# Editing a minibinder against an Hpt domain protein

The binder covers a largely helical surface of an Hpt domain-containing protein from Gammaproteobacteria, where hydrophobic side chains and exposed glycines lie among charged residues. Every structure and outcome described here is computed, not measured.

Target sequence: MDAELDNELRQDFLVEAGELLQRLDEQLVGLEAAPGDGELLNAVFRAFHTVKGGAGFLALEPMVLLCHHAEDLLNEARNGKLVLGAVQMDALLQALDLLNGMMVAVGAAAPLQTPPPALLAALLPQARPVAAAAPAPPVVAASSSIDDSEFEALLE

Starting binder, 83 residues: SSLERFFRRLRRLARRIGSEEHLRYAEEIAEAARTREGARAIFRGYMAFLAEEPDIDENDPEALARQFSRLYELFMEELRRLQ

Each candidate is made from the best design so far, called the template, and compared with it. All edits are in the binder.

## Candidate 1: R5H and R9W

Q: What do two aromatic rings do in helix 1?

A: Predicted binding is essentially unchanged, so the template stays. H5 reaches target I146, D147 and F151. W9 lies against target E152 and L155 but gives up the arginine's hydrogen bonds to the backbone of target L154 through E156. The binder shifts, and gains may offset losses.

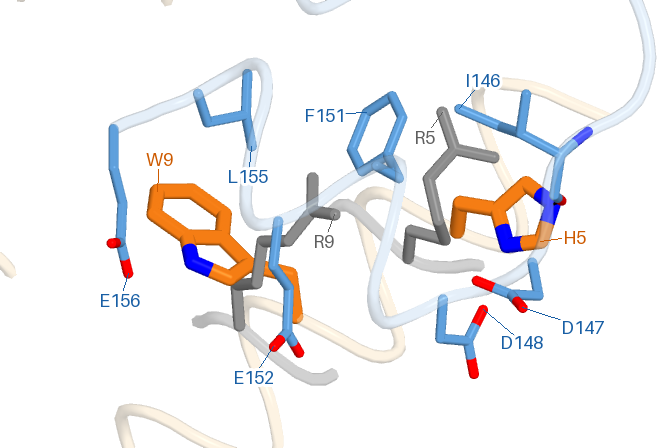
R5H and R9W near target I146, F151, E152 and L155, with old side chains gray, new ones orange and target residues blue. Here and below, any dashes link polar atoms that lie close in one sampled model; the discussion ignores those that don't recur across predictions.

## Candidate 2: L3Q and A51Q

Q: How do glutamines in helices 1 and 3 fare?

A: The pair is computed to be favorable and becomes the template. Q3 keeps the leucine's contact with target F57 and adds target M1. Where A51 only grazed the surface, Q51 reaches target L20 and T50. The longer side chain may fill unused space, but the binder also repositions, and neither edit can be credited alone.

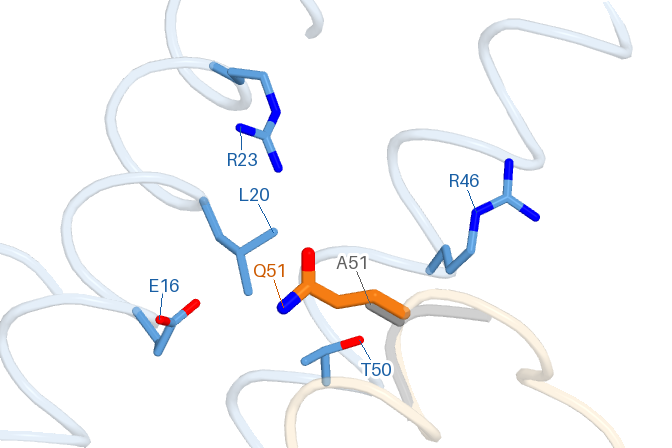
A51Q beside target L20, R46 and T50.

## Candidate 3: F43W

Q: What follows from a larger ring in helix 3?

A: Predicted binding is greatly reduced, and the edit is dropped. W43 keeps most of the phenylalanine's neighbors and hydrogen bonds to target E16, but loses target L58. Binder R44 also loses its salt bridge to target D12. The indole may be too bulky to sit near target F13 and G54 without disturbing its surroundings.

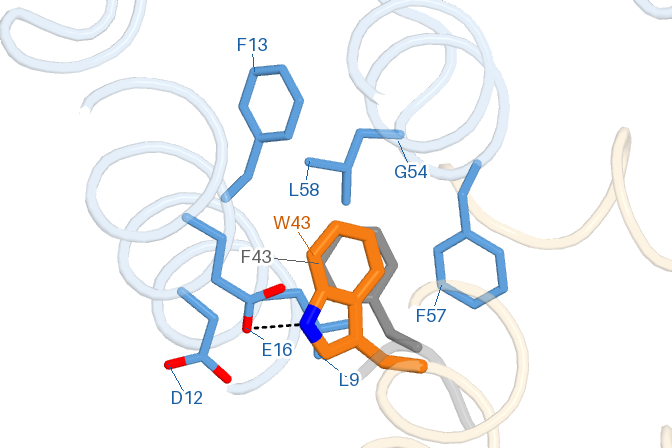
F43W among target L9, D12, F13, E16 and F57.

## Candidate 4: R5V and Y46R

Q: What about valine in helix 1 with arginine in helix 3?

A: These edits are expected to hurt badly and are discarded. V5 loses the arginine's contact with target F151. Binder R46 hydrogen bonds to the backbone of target L155 but leaves target G53, which the tyrosine covered. The binder moves, and its Q3 and F6 come off target F57, a plausible cost that cannot be assigned to either edit.

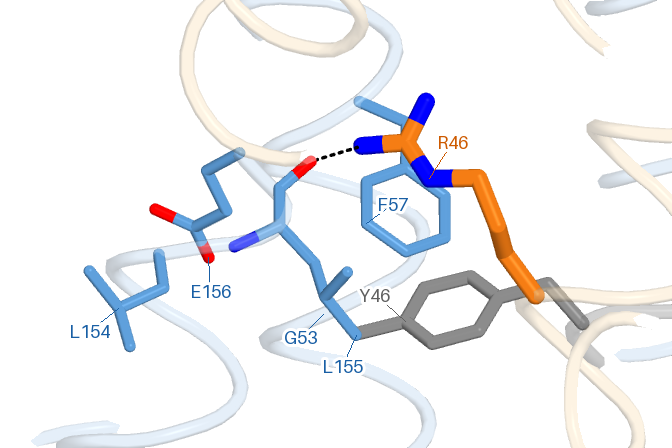
Y46R near target G53, F57 and L155.

## Candidate 5: R9K

Q: Does the kind of positive side chain matter here?

A: Predicted binding stays about level, and the template stands. By now binder R9 only brushes target L155 and E156, and K9 finds no lasting partner, so there seems little to lose.

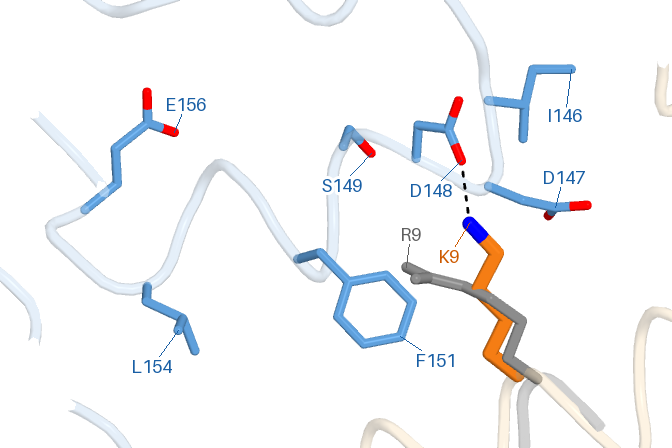
R9K near target F151, L154 and E156.

## Candidate 6: Q51W

Q: How does tryptophan fare late in helix 3?

A: This single edit is expected to help and is carried forward. Glutamine touched target L20 and T50. W51 keeps L20, spreads over target R46 and A47, and forms hydrogen bonds involving backbone with target R46 and T50. Its broad ring probably buries more of this partly nonpolar patch.

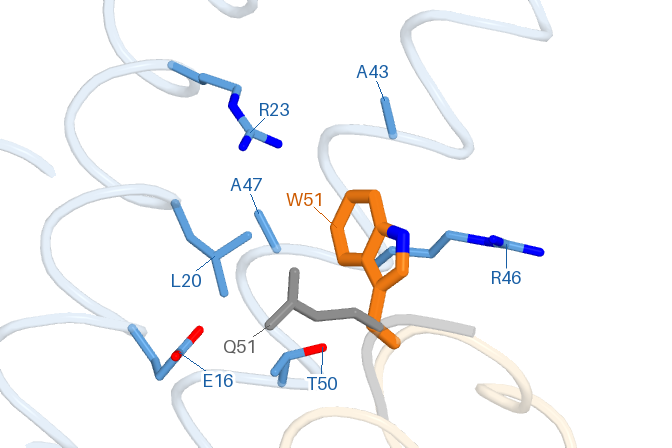
Q51W beside target L20, R46, A47 and T50.

## Candidate 7: A39K

Q: What happens when lysine replaces this helix 3 alanine?

A: The edit is computed to be roughly neutral and is not kept. K39 extends the alanine's contact with target L5 to target L9. Meanwhile binder R36 slips off target E4 and binder Y46 off target F57, perhaps cancelling the gain.

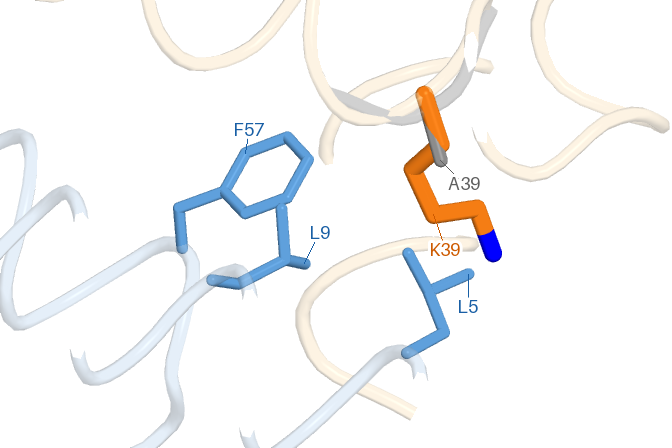
A39K near target L5, L9 and F57.

## Candidate 8: S2G, A39L and F43L

Q: What comes of a glycine in helix 1 and two leucines in helix 3?

A: Predicted binding is improved, making this the template. G2 loses the serine's hydrogen bond to target F57, while binder Q3 gains a backbone hydrogen bond there. L39 bridges target L5 and F57. L43 retains only target L9 and F57 from the phenylalanine's wider set, and binder R5 gains a salt bridge to target D148. Redistributing bulk may seat the binder better, though no edit is isolated.

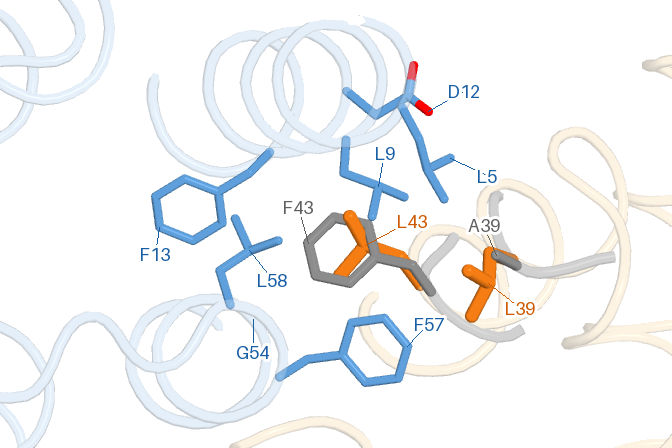
F43L and A39L near target L5, L9, F13 and F57.

## Candidate 9: R12W

Q: What is the effect of trading this helix 1 charge for a ring?

A: There is no clear change in predicted binding, so R12 remains. Its salt bridge to target E156 disappears, and W12 makes no stable contact. A new bridge from binder R5 to target E152 may compensate.

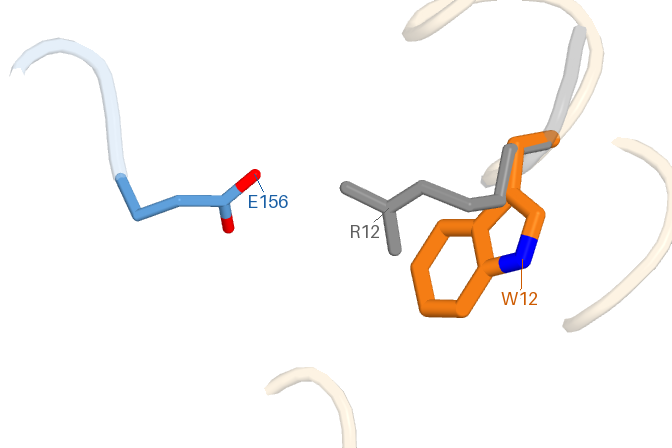
R12W near target E156.

## Candidate 10: L43F and P54A

Q: How does phenylalanine at 43 combine with alanine in the loop after helix 3?

A: The combination is computed to be unfavorable and is set aside. F43 regains target D12, F13, G54 and L58, yet binder I42 loses target F57 and binder R5 loses target D148 and F151. A54 keeps the hydrogen bond with target H49 but lacks the proline's contact with target F45 and R46. Either edit could be responsible.

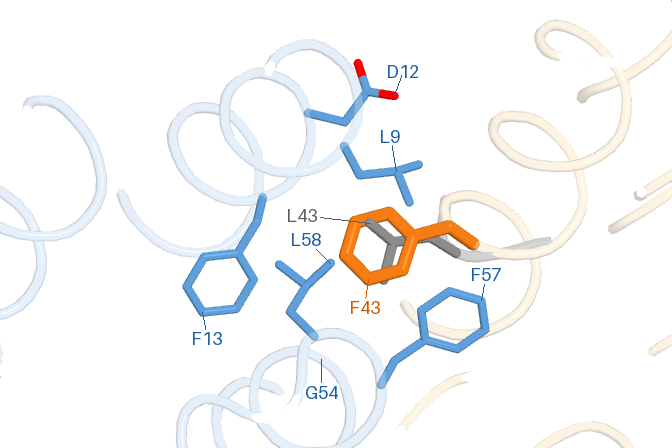
L43F among target L9, F13, G54 and F57.

## Candidate 11: E52A and D55P

Q: What does removing two acids around the end of helix 3 do?

A: Predicted binding holds about steady, and neither edit is adopted. Binder E52 had little contact to lose. P55 exchanges a salt bridge with target R78 for contact with target F45 and H49, while binder P54 loses its hold there. One proline seems to stand in for the other.

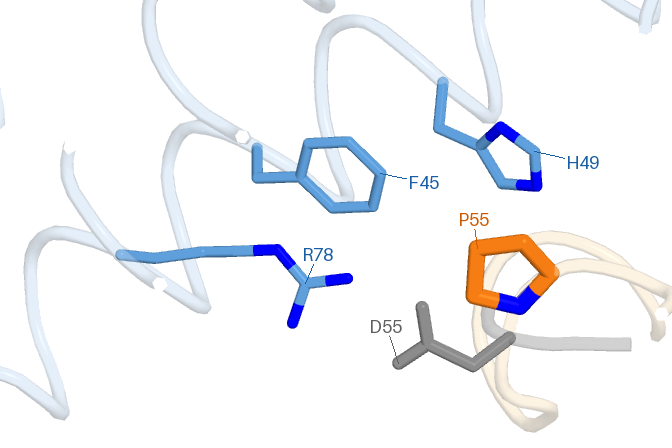
D55P near target F45, H49 and R78.

## Candidate 12: G2S and L39R

Q: What if serine returns to position 2 and arginine enters at 39?

A: They are expected neither to help nor to hurt appreciably, so the template stays. S2 recovers its hydrogen bond to target F57 as binder Q3 loses its own. R39 touches target L9 instead of L5 and F57, probably through its aliphatic stem.

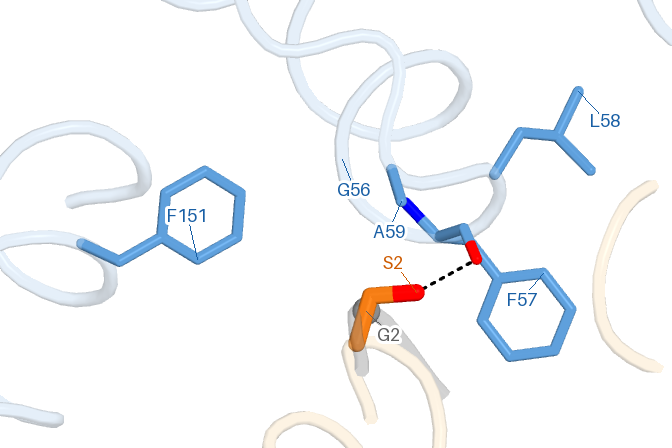
G2S near target G56, F57 and A59.

## Candidate 13: L50R

Q: What does a positive charge do at this helix 3 position?

A: Predicted binding is about the same, and leucine is retained. R50 still covers target H49 and G53 and adds hydrogen bonds to H49. It also leaves target T50 and approaches the like charge of target K52, which may erase the benefit.

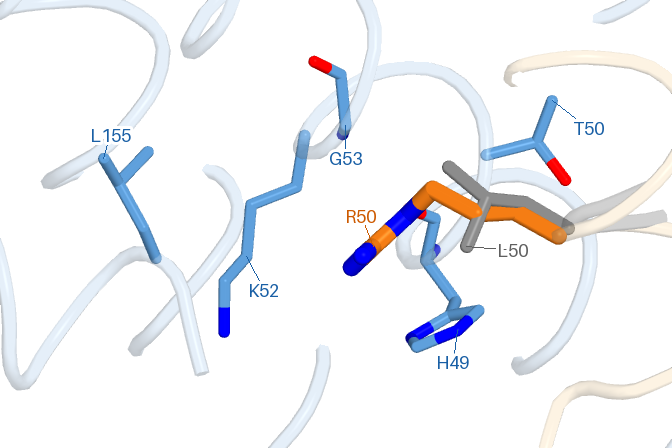
L50R beside target H49, T50, K52 and G53.

## Candidate 14: R40L, M47Y and D55N

Q: How do these edits to helix 3 and the following loop fare?

A: Together they are expected to hurt and are not kept. L40 and N55 forfeit salt bridges to target D12 and R78. Y47 keeps most of the methionine's neighbors but loses target A17. Since the R78 bridge vanished without net cost in candidate 11, positions 40 and 47 are likelier causes, though unproven.

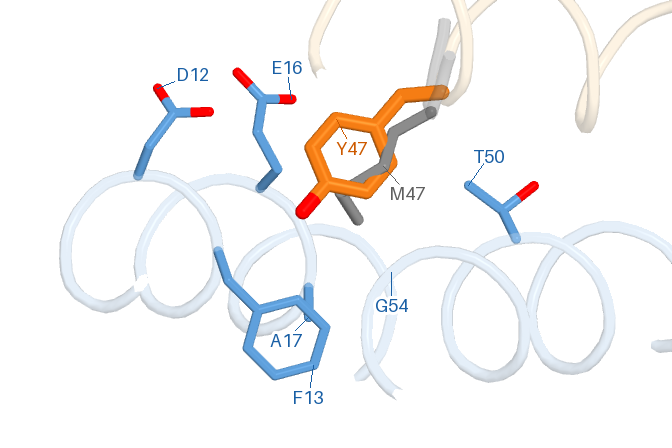
M47Y among target F13, E16, A17, T50 and G54.

## Candidate 15: F6L

Q: What follows from a smaller hydrophobic residue in helix 1?

A: The swap is computed to make little difference and is not adopted. L6 rests against target F57 as phenylalanine did, suggesting that this contact needs no aromatic ring.

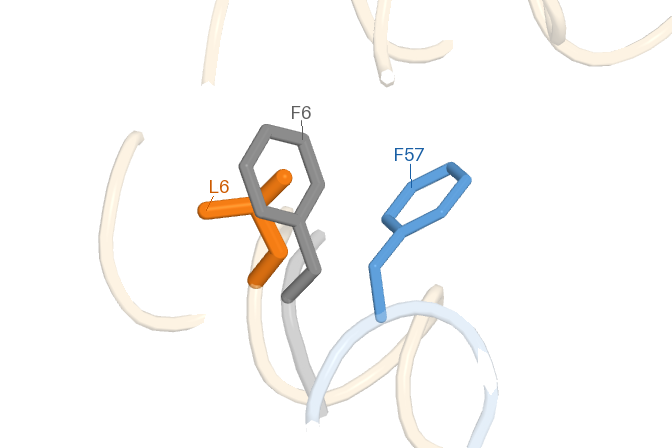
F6L beside target F57.

## Candidate 16: L43F, L50W and W51F

Q: What results from this set of aromatics along helix 3?

A: Predicted binding is sharply reduced, so the template stands. F43 again broadens its contacts while binder R5 and I42 lose theirs, as in candidate 10. W50 reaches nothing beyond the leucine's partners, and F51 loses target A47. Crowding and poorer coverage may both contribute.

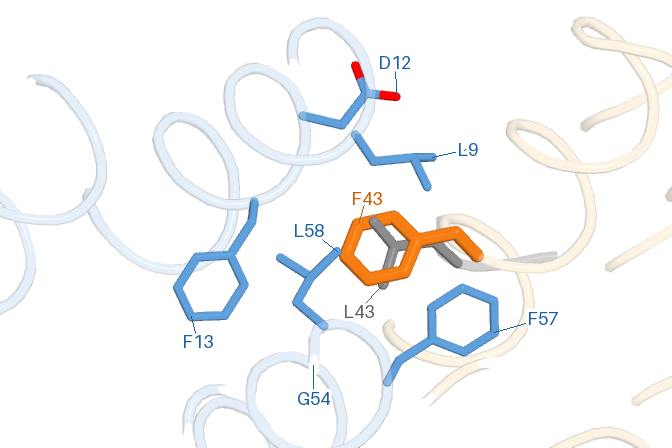
L43F among target L9, D12, F13, F57 and L58.

## Candidate 17: L43E

Q: What does an acid do at position 43?

A: Predicted binding is nearly unchanged, and the edit is not kept. Like leucine, E43 touches target L9 and F57, although it lies near the negative charge of target D12. The contacts do not explain this tolerance; size may matter more here than polarity.

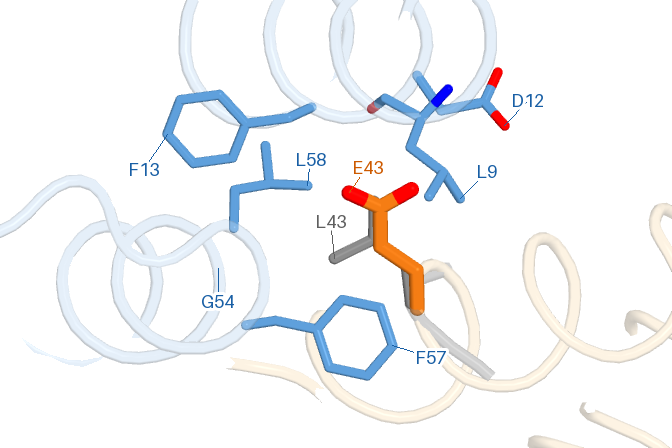
L43E near target L9, D12 and F57.

## The resulting design

Candidate 8 is the best overall, carrying S2G, L3Q, A39L, F43L and A51W. Its predicted binding is greatly improved over the start, and its interface is modelled with confidence.

Final sequence: SGQERFFRRLRRLARRIGSEEHLRYAEEIAEAARTREGLRAILRGYMAFLWEEPDIDENDPEALARQFSRLYELFMEELRRLQ

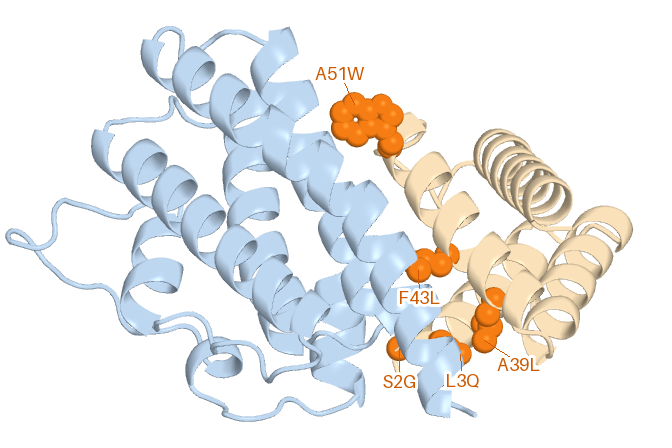
The final complex, with the target pale blue, the binder pale orange and side chains that differ from the start as orange spheres.

## What this target wants from a binder

The predictions favor a helix laid across the target's nonpolar patches. The clearest single gain is tryptophan at binder position 51, covering target L20, R46 and A47. Binder Q3, F6, L39, I42 and L43 surround target F57, with leucine serving equally at 6 and a medium-sized side chain preferred at 43. Binder Y46, M47 and L50 cover the area around target T50, G53 and G54, and P54 meets target F45.

Binder arginines at 5, 36, 40 and 44 pair with target D148, E4, E8 and D12, though none is tested alone. Binder positions 9, 12, 39 and 50 tolerate some substitution.

The predictions argue against tryptophan at 43 and, less directly, phenylalanine there. They also disfavor combinations that pull helix 1 off target F57 or replace R40 and M47 together. Additional contacts at one position are no assurance of better predicted binding when neighboring residues lose theirs.